# Mutating a nanobody against NtrC

Our target is the response regulatory domain of the DNA-binding transcriptional regulator NtrC from Bradyrhizobium sp.

Here is its sequence: SILVADDDTAIRTVLNQALSRAGYEVRLTGNAATLWRWVSQGEGDLVITDVVMPDENAFDLLPRIKKMRPNLPVIVMSAQNTFMTAIRPSERGAYEYLPKPFDLKELITIVGRAL

And here is our starting nanobody, numbered sequentially along the chain: EVQLLESGGGLVQAGDSLRLSCAASGRTDDILAMGWFRQAPGKEREFVAAIILALGSTYYADSVKGRFTISRDNAKNTVYLQMNSLKPEDTAIYYCAADVLIDDFDNPREGDYQYWGQGTQVTVSS

Backbone model:
């Protein structure tokens, strides 16, 4: 089960199709609050999240996820400037950082490695 | 429905460049990817390039990598194909295509795309 958080509906649709085609069960949300609720309830084997969401930044959410579930891999996607995002996910314990645009085949490979 | 209108084709010499445009109109909100296919006389239609509109991810056939660049202007619902270092082998009708599903972006096929333009002729003389 893969939890996906991104506030862009088109990106959620693309990721749902790509991950489902690869054989994964996917749950999608547009906000950090729902993602946190799923994580805190013990759902998901992998998290894919955008940095910027309407309610909370993933860099603020990631430490809480790692504290509660240290073995849950978290992949962070970003459309922000690369210098800032390249440093922060590594410092916060993200499994992998994917600056947009990224190759969907690359995402599927990383997902397979993390699970 | 979605309508696709290509422009920018023409007759050029080997080594020249051309830029094709494809404007989408109608119910464009459902489009997830746009791309270009081409068909030379007596051959099957073949994939050239594609872009996933929301992500900006691009994909190219091996025969055009390094020479062609696909890009987008989402505000205009338009994609472009910049064709550099053209060869006589690039002579074909170039078709714009749009996909409302993300089927197999590693191996794009004609059957994966739901909407098609009328095509624009590109002729490269030696």
């Amino acid at each position: 089960s893969i939890l996906v958080a991104d506030d862009d509906t088109a990106i959620r649709t693309v990721l749902n199709q790509a991950l489902s085609r690869a054989g994964y069960e996917v749950r999608l949300t547009g906000n950090a609050a729902t993602l946190w609720r799923w994580v805190s309830q013990g759902e998901g084997d992998l998290v894919i999240t955008d940095v910027v969401m309407p309610d909370e930044n993933a860099f603020d959410l990631l430490p809480r996820i790692k504290k509660m579930r240290p073995n849950l891999p978290v992949i962070v996607m970003s459309a922000q400037n690369t210098f800032m995002t390249a440093i922060r996910p590594s410092e916060r314990g993200a499994y992998e950082y994917l600056p947009k645009p990224f190759d969907l085949k690359e995402l599927i490979t990383i997902v397979g490695r993390a699970l | 429905e979605v309508q696709l209108l290509e422009s920018g084709g023409g007759l050029v010499q080997a080594g020249d460049s051309l830029r094709l445009s494809c404007a989408a109109s109608g119910r464009t909100d459902d489009i997830l990817a746009m791309g270009w296919f081409r068909q030379a006389p007596g051959k099957e239609r073949e994939f050239v390039a594609a872009i996933i509109l929301a992500l900006g991810s691009t994909y190219y056939a091996d025969s055009v990598k390094g020479r062609f660049t696909i890009s987008r202007d989402n505000a205009k619902n338009t994609v472009y194909l910049q064709m550099n270092s053209l060869k006589p082998e690039d002579t074909a009708i170039y078709y714009c295509a749009a996909d409302v599903l993300i089927d197999d972006f590693d191996n794009p096929r004609e059957g994966d795309y739901q909407y098609w333009g009328q095509g624009t002729q590109v002729t490269v003389s030696s």

Every structure and every effect on binding that follows is computed, not measured.

## 1. Asp103 to Pro

Mutating the binder's Asp103 to Pro is predicted to enhance affinity over the starting design. In CDR3, the aspartate only grazes target Arg21. With proline there, the backbones of both Pro103 and its neighbor Ile102 hydrogen-bond to that arginine, and binder Leu32 gains contact with target Val14. Proline restricts the backbone, so it may hold the loop in a shape that suits these bonds. We keep it.

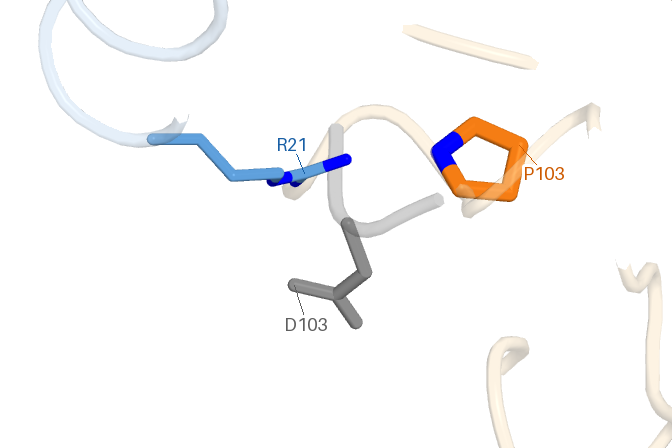
Binder Asp103 to Pro, with the old side chain in gray, the new one in orange and target Arg21 in blue. Dashes in these pictures mark polar contacts in a single prediction; only those that persist from model to model count as bonds in the text.

## 2. Ile52 to Val, Ser57 to Leu, Ile102 to Glu

For Ile52 to Val and Ser57 to Leu in CDR2, with Ile102 to Glu in CDR3, the computed effect on binding is strongly unfavorable. No reliable complex emerges, so consider what we replaced. Ile52 rests on target Val14 and Leu104, Ser57 bonds to the backbone of target Phe102, and Ile102 lies along target Val14, Gln17, Ala18 and Arg21. Burying a charge against that helix could be costly, but we cannot separate the three mutations.

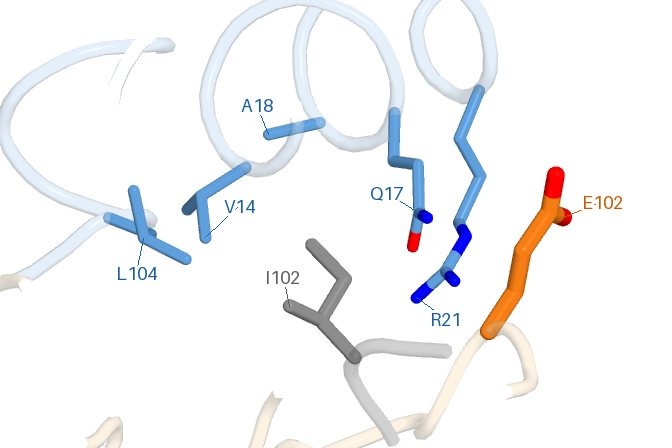
Ile102 to Glu, laid onto the earlier design's pose, with target Val14, Gln17, Ala18 and Arg21.

## 3. Ser57 to Leu

Now take Ser57 to Leu alone: it weakens predicted binding. Leucine reaches target Asp103 and Leu104, but has no hydroxyl to bond with the backbone of target Phe102. Nearby, binder Tyr59 loses its hydrogen bonds to target Asp103 and the Leu104 backbone. Extra packing seems a poor trade for this polar network, so serine stays.

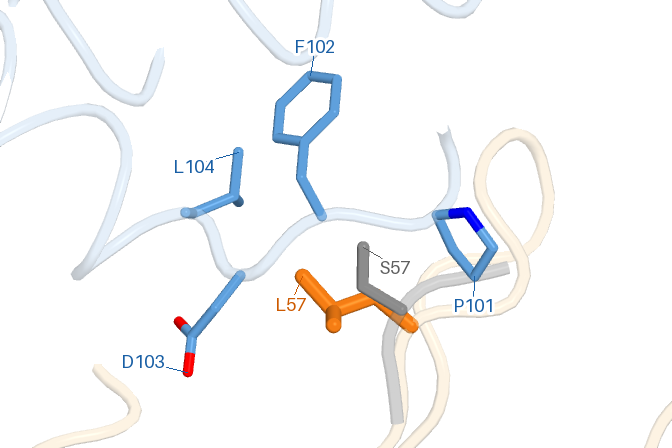
Ser57 to Leu beside target Pro101, Phe102, Asp103 and Leu104.

## 4. Leu32 to Val, Asp104 to Asn

Given Leu32 to Val and Asp104 to Asn, we expect the mutant to surpass the best design so far in binding. In CDR1, the shorter valine keeps contact with target Val14 and lets go of Thr13. In CDR3, asparagine removes a negative charge and, like the aspartate, only brushes target Arg21. These contacts don't explain the gain. We carry both mutations forward.

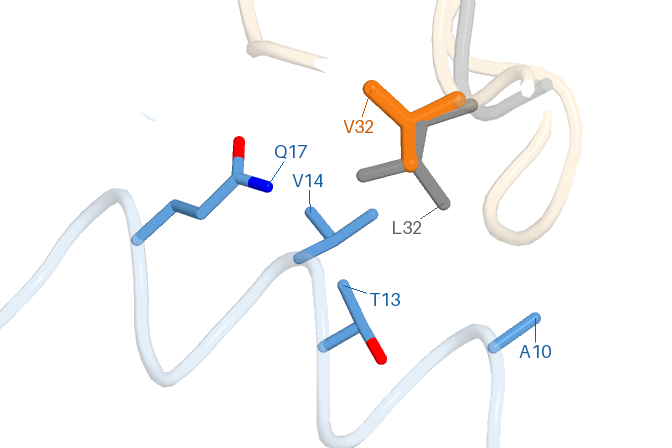
Leu32 to Val with target Ala10, Thr13, Val14 and Gln17.

## 5. Leu101 to Tyr

Carrying Leu101 to Tyr, the binder is about unchanged in modelled binding. This CDR3 leucine hardly reaches target Gln17, whereas the larger ring settles against it. Meanwhile, binder Val32 loses its packing with target Val14, as does binder Tyr59 with target Asp103. The gain and losses may cancel, and we stay with leucine.

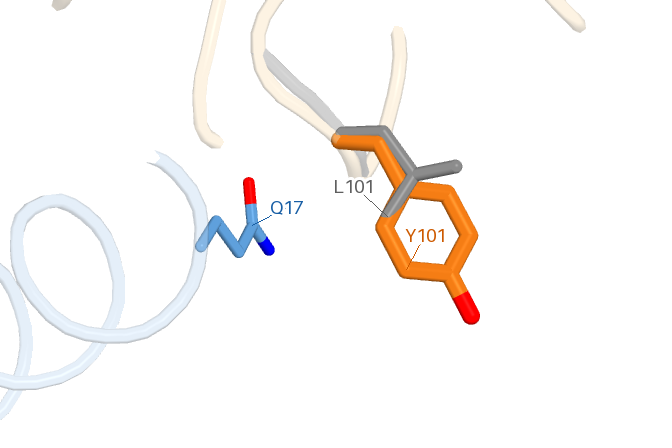
Leu101 to Tyr next to target Gln17.

## 6. Asp29 to Ser, Leu101 to Ile

Should the binder carry Asp29 to Ser and Leu101 to Ile, its predicted affinity holds roughly steady. Position 29, in CDR1, makes no lasting contact with either side chain, and Ile101 merely skims target Gln17 and Arg21. Little changes at the interface, and we adopt neither mutation.

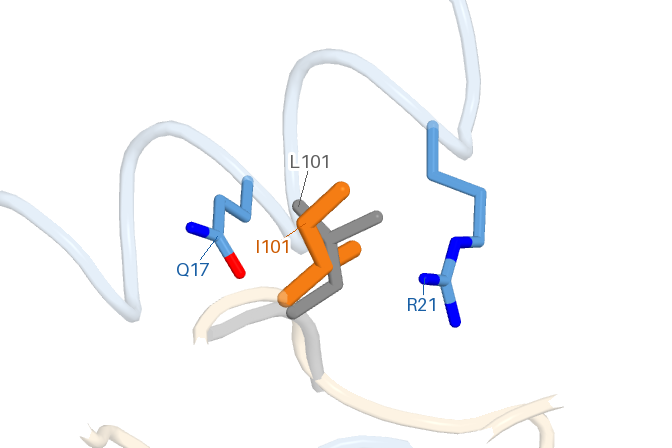
Leu101 to Ile with target Gln17 and Arg21.

## 7. Phe105 to Tyr, Asp106 to Tyr

Phe105 to Tyr with Asp106 to Tyr, both in CDR3, is predicted to reduce affinity relative to the best design so far. Tyr105 keeps the contact with target Leu104 and adds Lys105. Tyr106 leans on that same lysine, but gives up the aspartate's salt bridge to it. Binder Leu55 also trades target Lys100 for Val14, and binder Tyr59 loses packing against target Asp103. The lost charge pair or the crowding of two rings might be responsible. We keep neither.

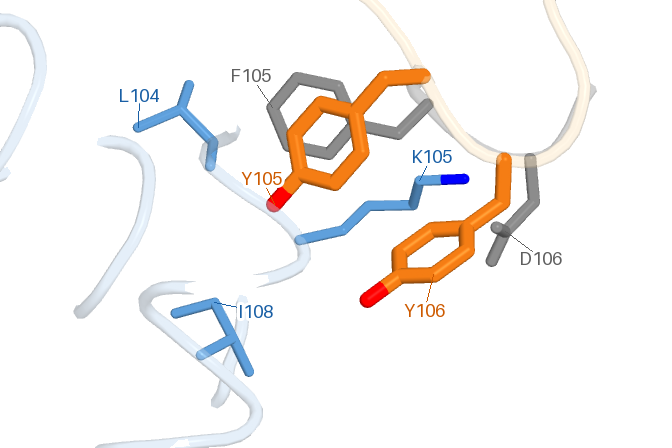
Phe105 to Tyr and Asp106 to Tyr with target Leu104, Lys105 and Ile108.

## 8. Gln114 to Asn

For Gln114 to Asn, the computed effect on binding is essentially nil. Neither amide makes steady contact with the target from this part of CDR3, which is probably why shortening it matters so little. Glutamine stays.

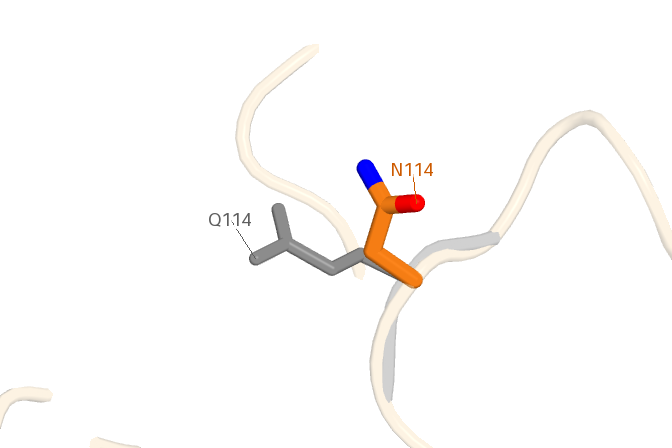
Gln114 to Asn, with no target residue close enough to draw.

## 9. Tyr59 to Pro

Over in CDR2, Tyr59 to Pro greatly weakens predicted binding. The tyrosine lies against target Asp103 and hydrogen-bonds both to it and to the backbone of target Leu104. Proline does none of this. Binder Ser57 also loses its bond to target Phe102, while binder Leu55 shifts from target Lys100 to Val14. As in mutant 3, positions 57 and 59 lose their bonds together, suggesting that they support each other. We retain tyrosine.

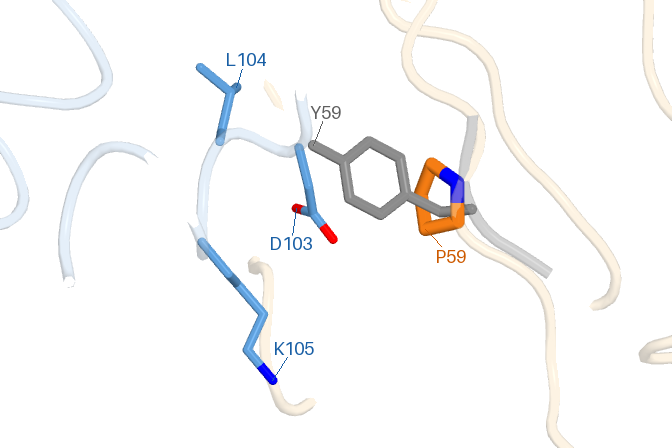
Tyr59 to Pro with target Asp103, Leu104 and Lys105.

## 10. Phe105 to Tyr, Asp106 to Tyr, Gln114 to Asn

Given Phe105 to Tyr, Asp106 to Tyr and Gln114 to Asn, the mutant is expected to fall short of the best design so far. Again the tyrosines cover target Leu104 and Lys105, and the salt bridge goes. Binder Ile52 loses packing with target Leu104, and binder Tyr59 with target Asp103. Asn114, still out of contact, offers no rescue, so we set this mutant aside.

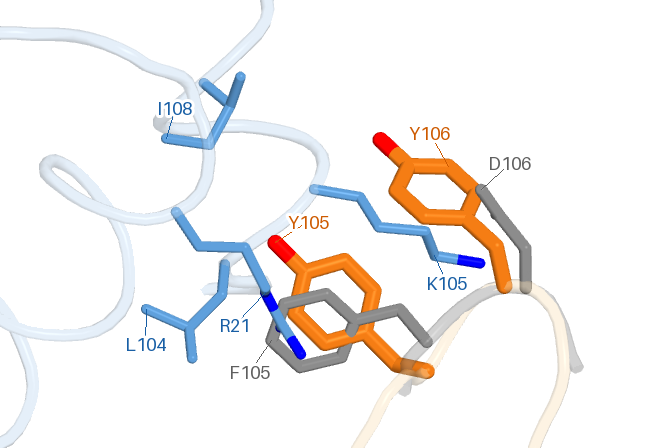
Phe105 to Tyr and Asp106 to Tyr with target Arg21, Leu104, Lys105 and Ile108.

## 11. Phe105 to Met, Asp106 to Tyr, Arg109 to Ser

Carrying Phe105 to Met, Asp106 to Tyr and Arg109 to Ser, the binder improves on the best design so far in modelled binding. Met105 reaches target Lys105 as well as Leu104, and Tyr106 replaces the salt bridge with packing. Binder Tyr59 joins in against that lysine, although binder Ile102 loses touch with target Leu104.

So the salt bridge is dispensable here. Flexible methionine may fit beside Tyr106 better than another tyrosine does. But Arg109 to Ser, though out of contact, removes a positive charge from CDR3 and could contribute too. All three go forward.

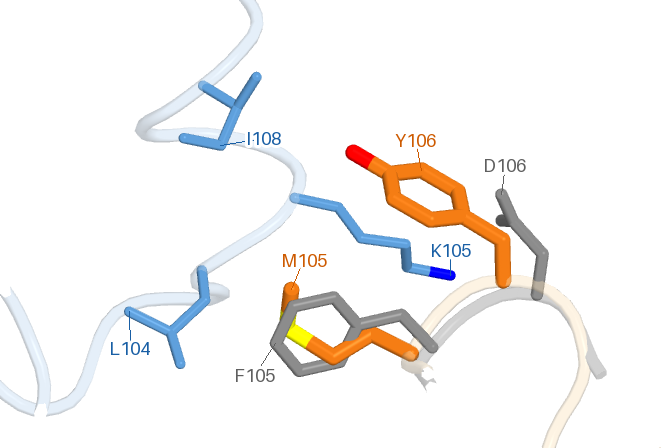
Phe105 to Met and Asp106 to Tyr with target Leu104, Lys105 and Ile108.

## 12. Leu101 to His, Ile102 to Tyr

Should the binder carry Leu101 to His and Ile102 to Tyr, its predicted affinity falls sharply. The mutant cannot be placed on the target with confidence. Position 101 is peripheral and has tolerated other residues, so suspicion falls on 102, where tyrosine may be too bulky for isoleucine's seat by target Val14 and Ala18. We take neither mutation.

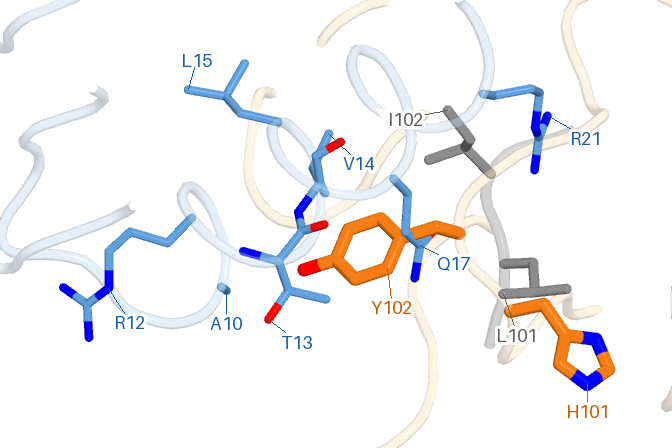
Ile102 to Tyr and Leu101 to His, laid onto the earlier design's pose, with target residues including Val14, Gln17 and Arg21.

## 13. Val32 to Gly, Asn104 to Gln, Met105 to Leu

Together, Val32 to Gly, Asn104 to Gln and Met105 to Leu are predicted to reduce affinity severely. With no trustworthy pose, we can only infer why. Glycine removes the side chain that meets target Val14 and may loosen CDR1, while branched leucine may fit target Leu104 and Lys105 less well than methionine. Asn104 has only a glancing contact with target Arg21 to lose. We discard all three.

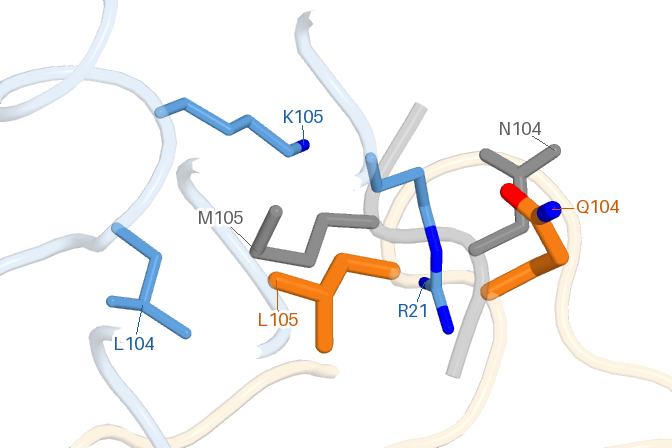
Met105 to Leu and Asn104 to Gln with target Arg21, Leu104 and Lys105.

## 14. Ile102 to Pro, Met105 to Phe

For Ile102 to Pro with Met105 to Phe, the computed effect on binding is strongly unfavorable, and the binding geometry is uncertain. Ile102 uses its backbone to bond with target Gln17 and Arg21, and proline, rigid and lacking an amide hydrogen, could disrupt that. Phenylalanine at 105 sits against target Leu104 in earlier designs, though it might now crowd binder Tyr106. Neither goes forward.

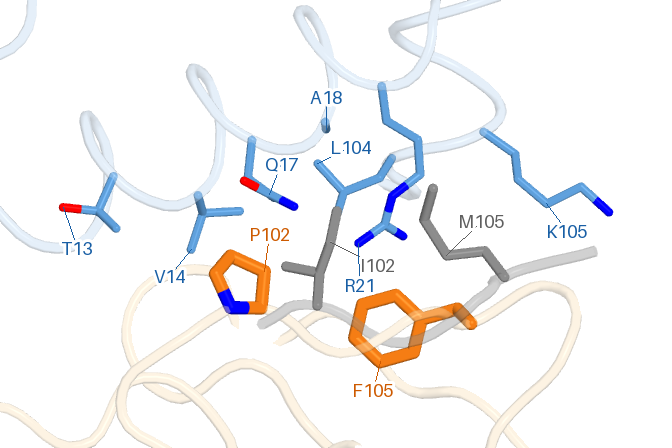
Ile102 to Pro and Met105 to Phe with target residues including Val14, Gln17, Arg21, Leu104 and Lys105.

## 15. Leu55 to Phe, Tyr59 to Phe, Leu101 to Asp

Take Leu55 to Phe, Tyr59 to Phe and Leu101 to Asp: together they greatly weaken predicted binding, leaving no dependable complex. A ring at 55 may overfill leucine's place among target Ile11, Phe102 and Leu104. Phe59 lacks tyrosine's hydrogen-bonding hydroxyl, and Asp101 adds a charge at the rim. Any of these could matter, and we keep none.

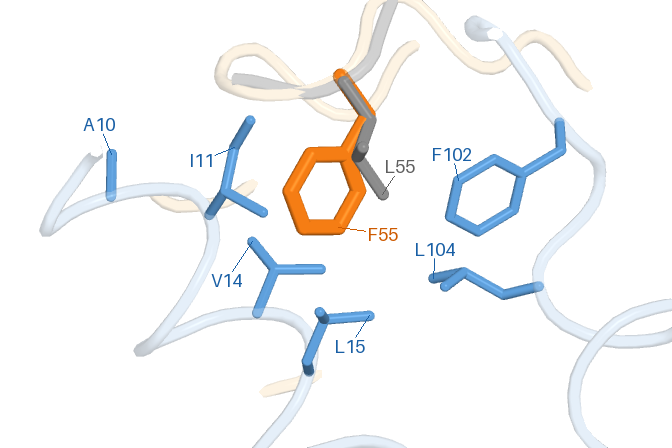
Leu55 to Phe, laid onto the earlier design's pose, with target residues including Ile11, Phe102 and Leu104.

## What this target wants

Our best design overall is mutant 11, predicted to bind far better than the start and with a confidently modelled interface. It carries Leu32 to Val, Asp103 to Pro, Asp104 to Asn, Phe105 to Met, Asp106 to Tyr and Arg109 to Ser.

Here is its sequence: EVQLLESGGGLVQAGDSLRLSCAASGRTDDIVAMGWFRQAPGKEREFVAAIILALGSTYYADSVKGRFTISRDNAKNTVYLQMNSLKPEDTAIYYCAADVLIPNMYNPSEGDYQYWGQGTQVTVSS

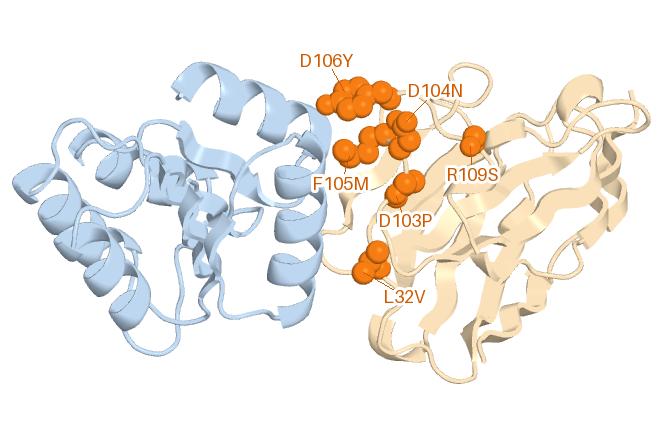
The whole final complex, with the target in pale blue, the binder in pale orange and side chains that differ from the start as orange spheres.

The predictions favor modest aliphatic side chains at binder positions 32, 52, 54 and 55, covering target Ala10, Ile11, Val14, Phe102 and Leu104. Along the target helix, they favor the binder's Ile102 for packing and Pro103 beside it, with backbone bonds from these two and Val100 securing target Gln17 and Arg21. Across target Phe102 to Leu104, they favor the hydroxyl-bearing Ser57 and Tyr59. Over target Leu104 and Lys105, they favor the binder's flexible Met105 next to aromatic Tyr106, at least alongside Ser109.

The mutations tried at binder positions 29, 101 and 114 bring no predicted gain. The models warn against trading away the CDR2 hydrogen bonds and against paired tyrosines at 105 and 106. They also argue against charge, bulk or proline at binder position 102, though we see each of those only in combination with other mutations.